# Mutating a minibinder against an OsmC family peroxiredoxin

Our target is a bacterial peroxiredoxin of the OsmC family. The site we care about is mostly one helical face, where small alanines lie among larger charged, polar and aromatic side chains.

Here is the target: MSPERTAARGGQGADAASNPSAESPAPIVDRQALRASMHRSSARLWKDAEAGVVRPWVSASLERDVTAVSRFTQYGTDVEFRADEAPDRGGAGSAPSPMRYLLSGIAFCVLGWAAKTWSSRDVAVLRLDLDVRTLLDTRGELGVGDAPPHPQWFVLDVRVEDTATDAAAVGMLREAVARCPISALMSRAVPVHLMLEHNGRSVLDERPAELRTEHEQEQTR

And here is our starting binder, 88 residues long: GEAEKKAIYEALFNETAAVIDEDMKKPPGENLIELVEKVADTSERYVAGKITPAQGIKEVLDLLADYIEKDPENAAEFKAIYEKFKGN

Folding the sequences together gives this model.
């Protein structure tokens, strides 16, 4: 459980300063290539708006109890996802729950749009990590009491090491989250709170005070 | 040398891309669309190692010169870039 220290590792500029090769950790995004790709895509969609209208879909089937399988083909590859639940929710614990697939999809979308947004500003990214957290009251799905069945809020807890100023990084994060289709969808339904650790320092925390207190009391990383 | 030309190409590309970013905030005309597509083609070949930095500089400058001629009313920022980098 090693928190950490992971966020601070990228801030080890001392290694970079003492070794020319190690003093310049390689960016993890080829920002010129990604920027050019985004320009080409934008030009194509300005020429033909219908090219941007897509209707993604998947098929899924119940296999046994609450175990389900989704199969689809994308980018020429056949893909299979399996979902299950814990035994006290009727499952066998044999695969991730639907909530973990949802949280992962949110994370992937935000990370991808952050890479694109940083690239559009010619900012090198050395590290980009995201934790997605939510509150789900399982009484809601069972109709016990008055709790809603849906996740009541999300936290997007971002850690980035880059070459930008704090203000620029906050702006880029807000832009990335606004462009990401999944976080844009979520924001229409529930609060989405941004947190940003930029180059080892907390520079944004949108959580209401009560969420900060509860999170700190329950944090075990 | 090659390292100097690489730095010049990357600066030229980044300045050109910044103006493209700004101009693409509004519906672009056909000449801007063409410029964007061709600059992206140059960048793709450069990243793939299929052209040298010197070749990339020449290609981008030629594309800017062509755009300036075709769309002079909207070309002021691209013309400034062209003048800054021509001769490299």

The binder's first helix runs past target Q32, R35 and H39, a loop rests on target W46, and its second helix offers acidic side chains to target R40 and K47. Keep in mind that every structure and outcome here is a computed prediction, unverified by experiment. Each trial mutates the best design so far, and residues belong to the binder unless I call them the target's.

## S43Q

After S43Q, the predicted affinity for the target is lower. S43, in the second helix, only grazes target Q32 and A36. Glutamine settles against that alanine, and contacts appear elsewhere too, so the contacts don't explain the loss.

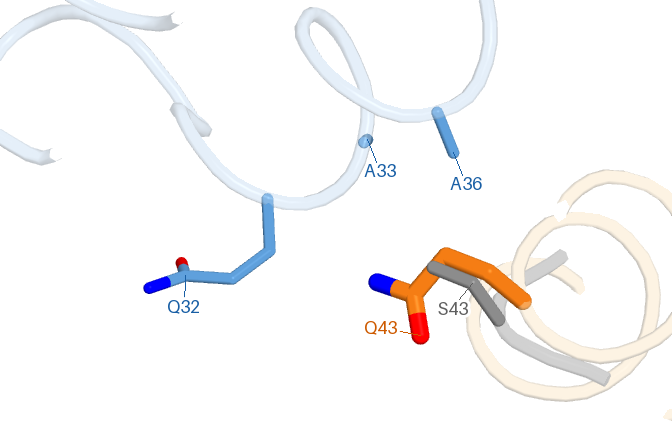
S43Q, with the old side chain in gray, the new one in orange, and target Q32, A33 and A36 in blue. These views use one predicted model apiece and draw its polar contacts as dashes; the text counts only contacts that most of the models share.

## V36L

Honestly, the V36L mutant looks like a step backward in the prediction. V36, also in the second helix, lies against target H39 and A43. Leucine adds target S42, but I20 loses target H39, M24 loses target S42, and E10 loses its backbone hydrogen bond with target Q32. Despite gains elsewhere, the longer side chain may be displacing its neighbors.

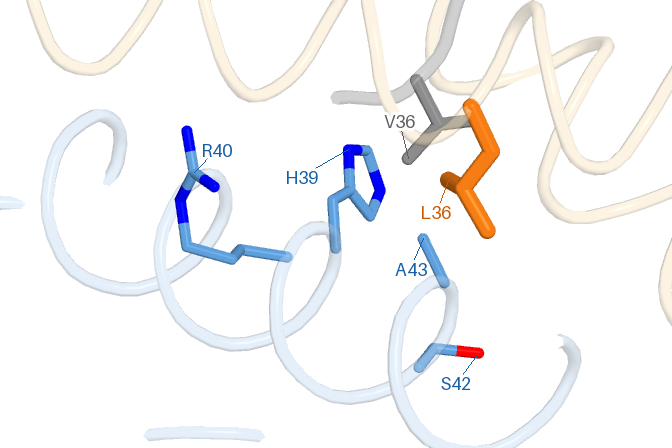
V36L beside target H39, R40, S42 and A43.

## I33V/D41E

The binder with I33V/D41E is predicted to underperform the best design so far. Both mutations are in the second helix. Valine keeps I33's contact with target K47 and adds target A43, while glutamate preserves D41's salt bridge to target R40. Nothing obvious breaks, and we can't say which mutation costs us.

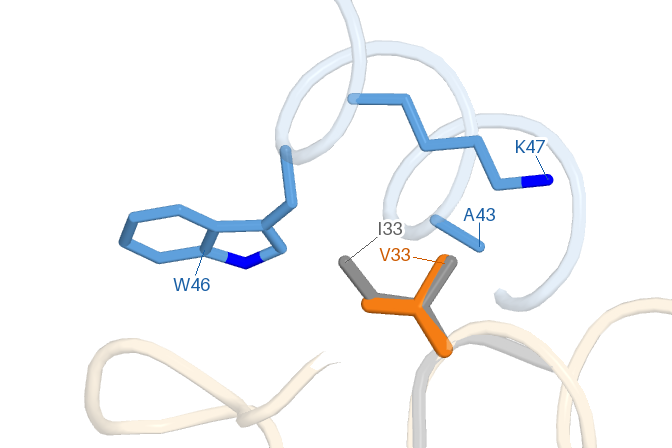
I33V near target A43, W46 and K47, with the old binder laid onto the new pose.

## I33L

After I33L, the computed affinity is about the same. Isoleucine touches target K47, and leucine reaches target A43 and W46 as well. The position seems to tolerate this hydrophobic swap without profiting from it, so we keep the starting design.

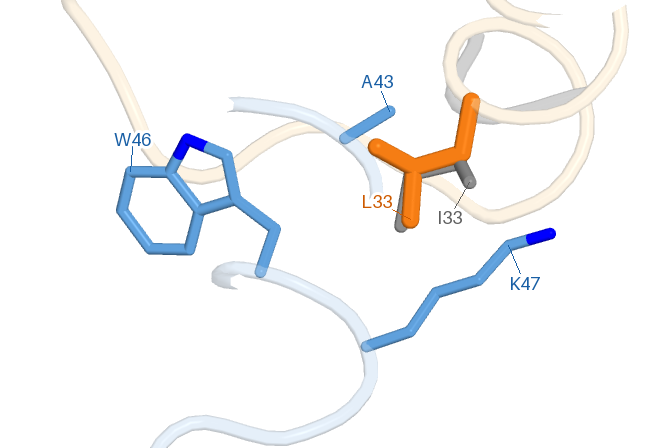
I33L with target A43, W46 and K47.

## I20W/D21N

The I20W/D21N mutant looks like a big step backward in predicted binding. In the first helix, I20 leans on target H39, while D21 hydrogen-bonds to that histidine and forms a salt bridge with target R35. The mutant can't be placed reliably, so we have no new contacts to read. Tryptophan's bulk and the lost charge are both plausible causes.

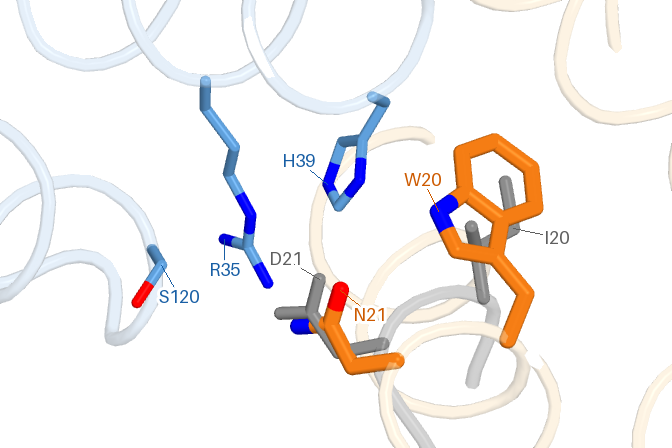
I20W/D21N with target R35, H39 and S120.

## P27I/E44V

The binder with P27I/E44V is expected to bind less well than the best design so far. In the loop, isoleucine rests on target W46, as proline does. In the second helix, valine gives up E44's salt bridge and hardly reaches target R40. I suspect the missing charge, although losing proline could also loosen the loop.

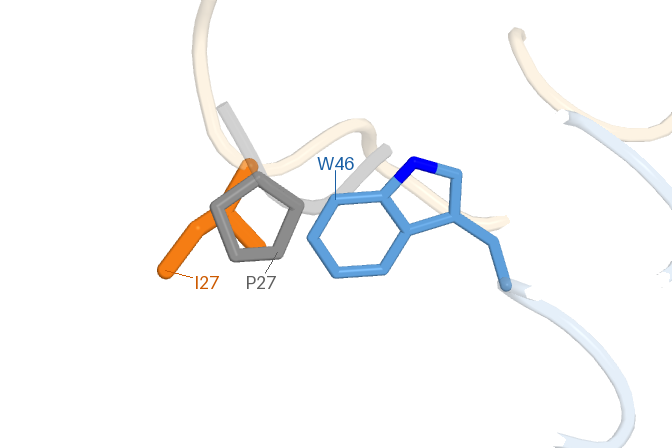
P27I next to target W46.

## N14I/D41N

After N14I/D41N, the modelled affinity drops. N14, in the first helix, hydrogen-bonds to target Q32 and D122, whereas isoleucine merely lies against the aspartate. At position 41, the salt bridge to target R40 dwindles to a glancing touch. Both mutations remove polar interactions, and either could be responsible.

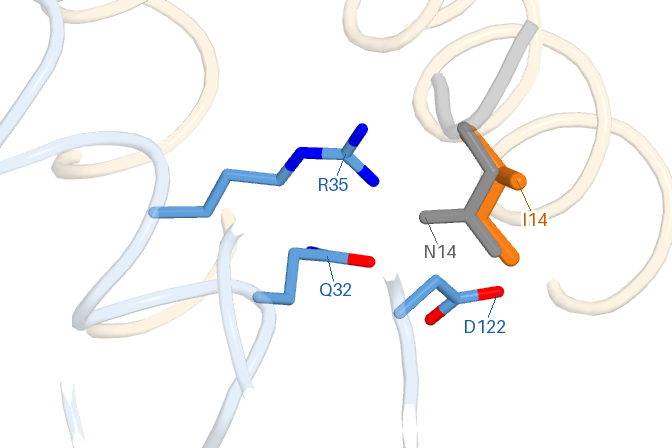
N14I among target Q32, R35 and D122.

## A17S/A40V

Honestly, the A17S/A40V mutant looks like an improvement in the prediction. In the first helix, serine keeps A17's contact with target R35 and also touches and hydrogen-bonds to target H39. In the second, valine keeps A40's packing on target A36 and R40, loses the backbone hydrogen bond to that arginine, and reaches the same histidine.

Elsewhere, F13 picks up target R35 and M24 gains a backbone hydrogen bond with target W46, although N14 loses its bond to target Q32. Enclosing the histidine from both helices may be what helps, but we can't divide the credit. We carry both mutations forward.

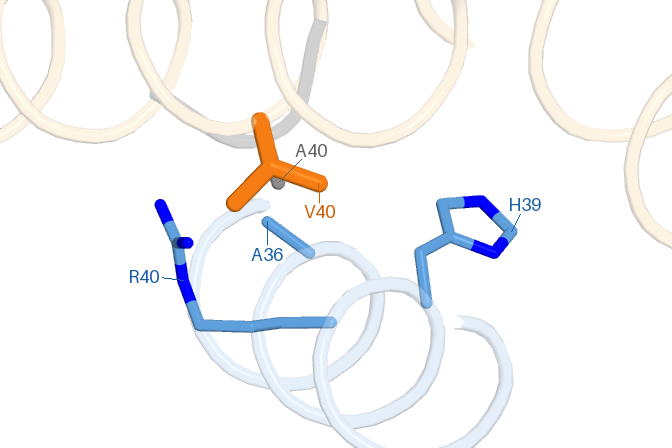
A40V with target A36, H39 and R40.

## I20Q/E37Q

The binder with I20Q/E37Q is predicted to fall far short of the best design so far. Beforehand, I20 touches target H39, and E37, in the second helix, forms a salt bridge with target K47. Afterward, there is no trustworthy bound structure. We have removed a hydrophobic side chain and a charge together, and either might matter.

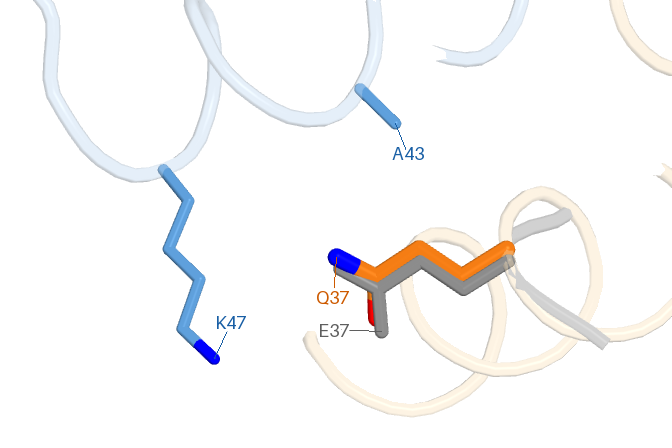
E37Q near target A43 and K47.

## V36L on top of A17S/A40V

After V36L in this background, the predicted affinity is much lower. Valine here contacts target H39, and with leucine the binder's placement becomes uncertain. Leucine has now hurt in both backgrounds, which suggests that space at this position is limited.

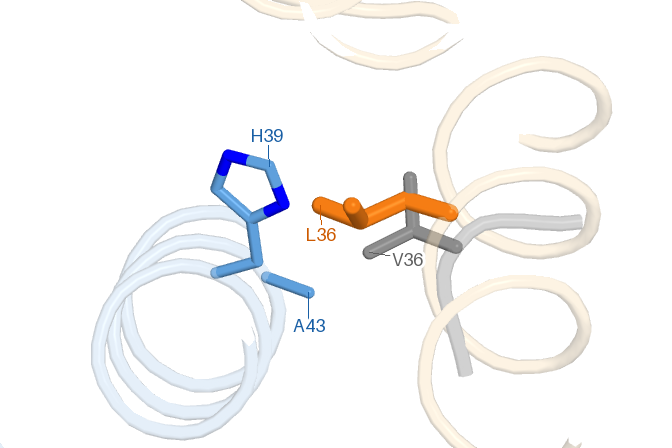
V36L beside target H39 and A43.

## S43Q on top of A17S/A40V

The S43Q mutant again looks like a step backward in computed binding. Glutamine turns serine's faint touch on target A36 into real packing, but F13 loses target R35 and V47 loses target A33. Perhaps the longer side chain nudges this end of the interface apart.

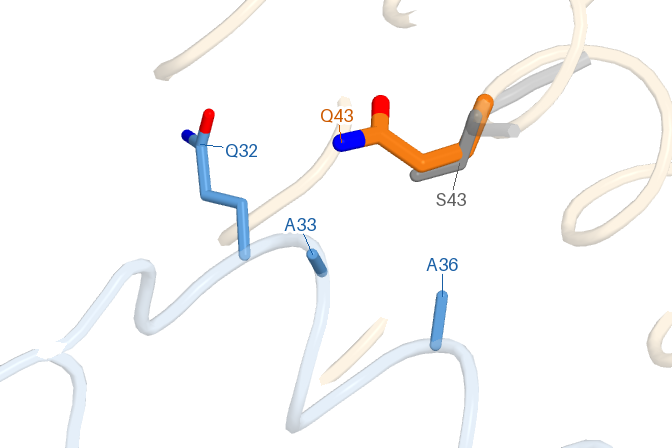
S43Q facing target Q32, A33 and A36.

## S43Q/Q55E

The binder with S43Q/Q55E underperforms the best design so far in the prediction. Q43 makes the same trade we just saw, and D41's salt bridge to target R40 disappears as well. Position 55, in the third helix, has no lasting contact with the target as either residue, and the added charge doesn't rescue the design.

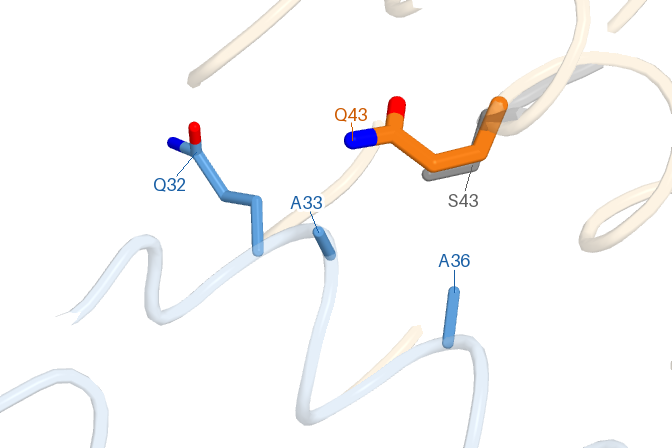
S43Q in the double mutant, with target Q32, A33 and A36.

## V39Y

After V39Y, the expected affinity is lower. V39, in the second helix, has no consistent contact with the target, and tyrosine only brushes target H39. Meanwhile, E10 lets go of target Q32, and F13 of target R35. The large ring may disturb how the first helix sits.

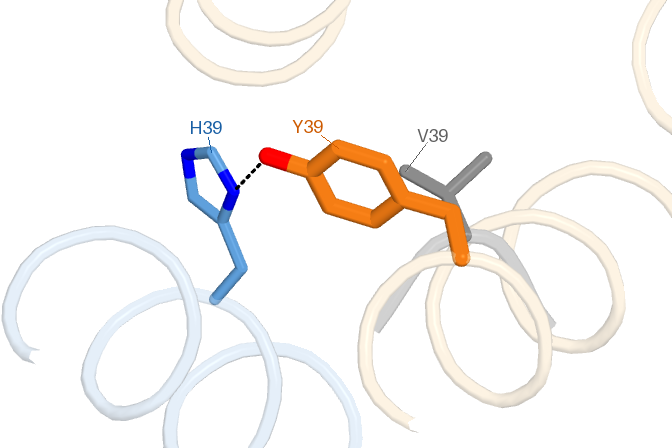
V39Y near target H39.

## V39Y/S43Q

Honestly, the V39Y/S43Q mutant looks like a large setback in predicted binding. As before, tyrosine brings a faint touch on target H39, and glutamine sits more fully on target A36 than serine does. Now S17 loses both its packing and its hydrogen bond with that histidine, and F13 loses target R35. Each mutation hurts alone, and their costs appear to accumulate.

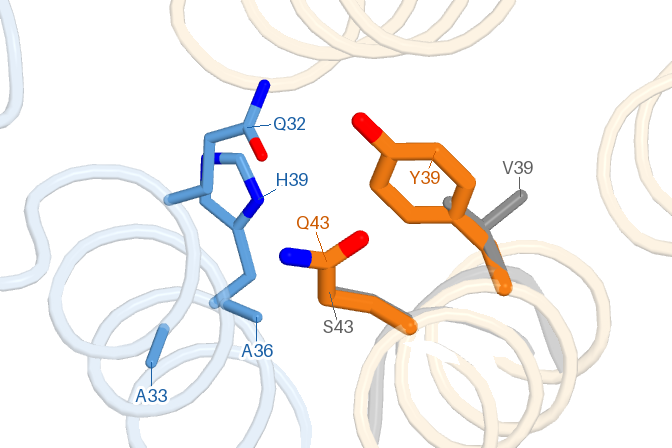
V39Y/S43Q with target Q32, A33, A36 and H39.

## F13Y

The binder with F13Y is predicted to trail the best design so far. F13, in the first helix, spans target Q32, R35 and A36, but tyrosine retains only the glutamine. E10 also loses target Q32, and S17 its hydrogen bond to target H39. We have added just a hydroxyl, so this spot probably suits a purely nonpolar ring.

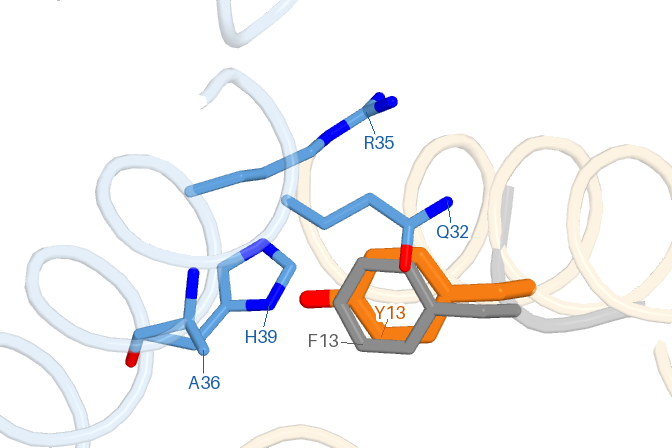
F13Y among target Q32, R35, A36 and H39.

## I20H/P27F

After I20H/P27F, the computed affinity is far lower. I20 and P27 rest on target H39 and W46 respectively, while the mutant has no dependable pose. Every replacement of I20 we have seen ends this way. That points toward the isoleucine, though a second mutation is present each time.

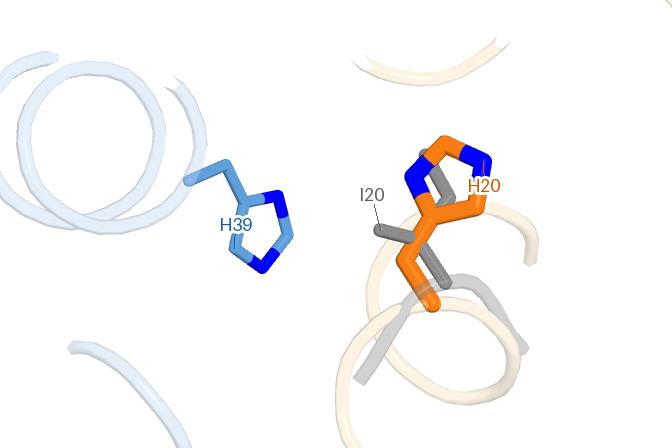
I20H beside target H39.

## A18N

The A18N mutant looks like an improvement in predicted binding. A18, in the first helix, scarcely reaches target R35, whereas asparagine hydrogen-bonds to it. An amide oxygen is a natural acceptor for arginine, and no other contact is lost, so that bond is the likely reason. We keep A18N.

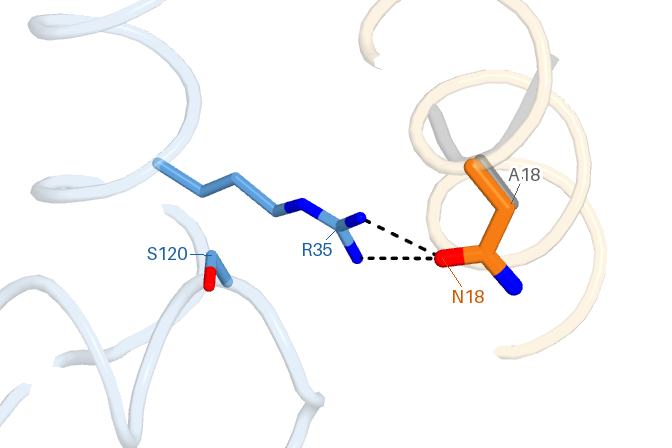
A18N with target R35 and S120.

## What this target wants

Our best design overall is A17S/A18N/A40V. It is predicted to bind far better than the starting design, with a confidently modelled interface.

Here is its sequence: GEAEKKAIYEALFNETSNVIDEDMKKPPGENLIELVEKVVDTSERYVAGKITPAQGIKEVLDLLADYIEKDPENAAEFKAIYEKFKGN

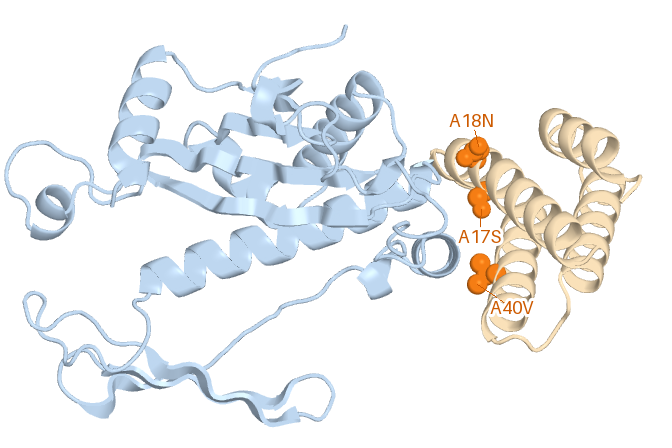
The whole final complex, with the target in pale blue, the binder in pale orange, and the A17S/A18N/A40V side chains as orange spheres.

So what do the predictions favor? At the center, they favor surrounding target H39 with aliphatic I20, V36 and V40 and a small hydrogen-bonding S17, remembering that S17 and V40 are only tested together. Beside that, target R35 takes a hydrogen bond from N18, a salt bridge from D21 and packing from the nonpolar ring of F13.

Along the second helix, the favored design keeps its acids, with E37 facing target K47, and D41 and E44 facing target R40. At one end, hydrophobic M24, P27 and P28 cover target W46, and nearby position 33 accepts isoleucine or leucine. At the other, E10 meets target Q32, N14 meets target D122, and V47 meets target A33.

The predictions argue against extra bulk in the form of F13Y, V36L, V39Y or S43Q. They also discourage replacing I20 or neutralizing the salt-bridging acids, although that evidence comes entirely from paired mutations. What they favor here is modest growth from alanine toward target R35 and H39, with the surrounding charges left in place.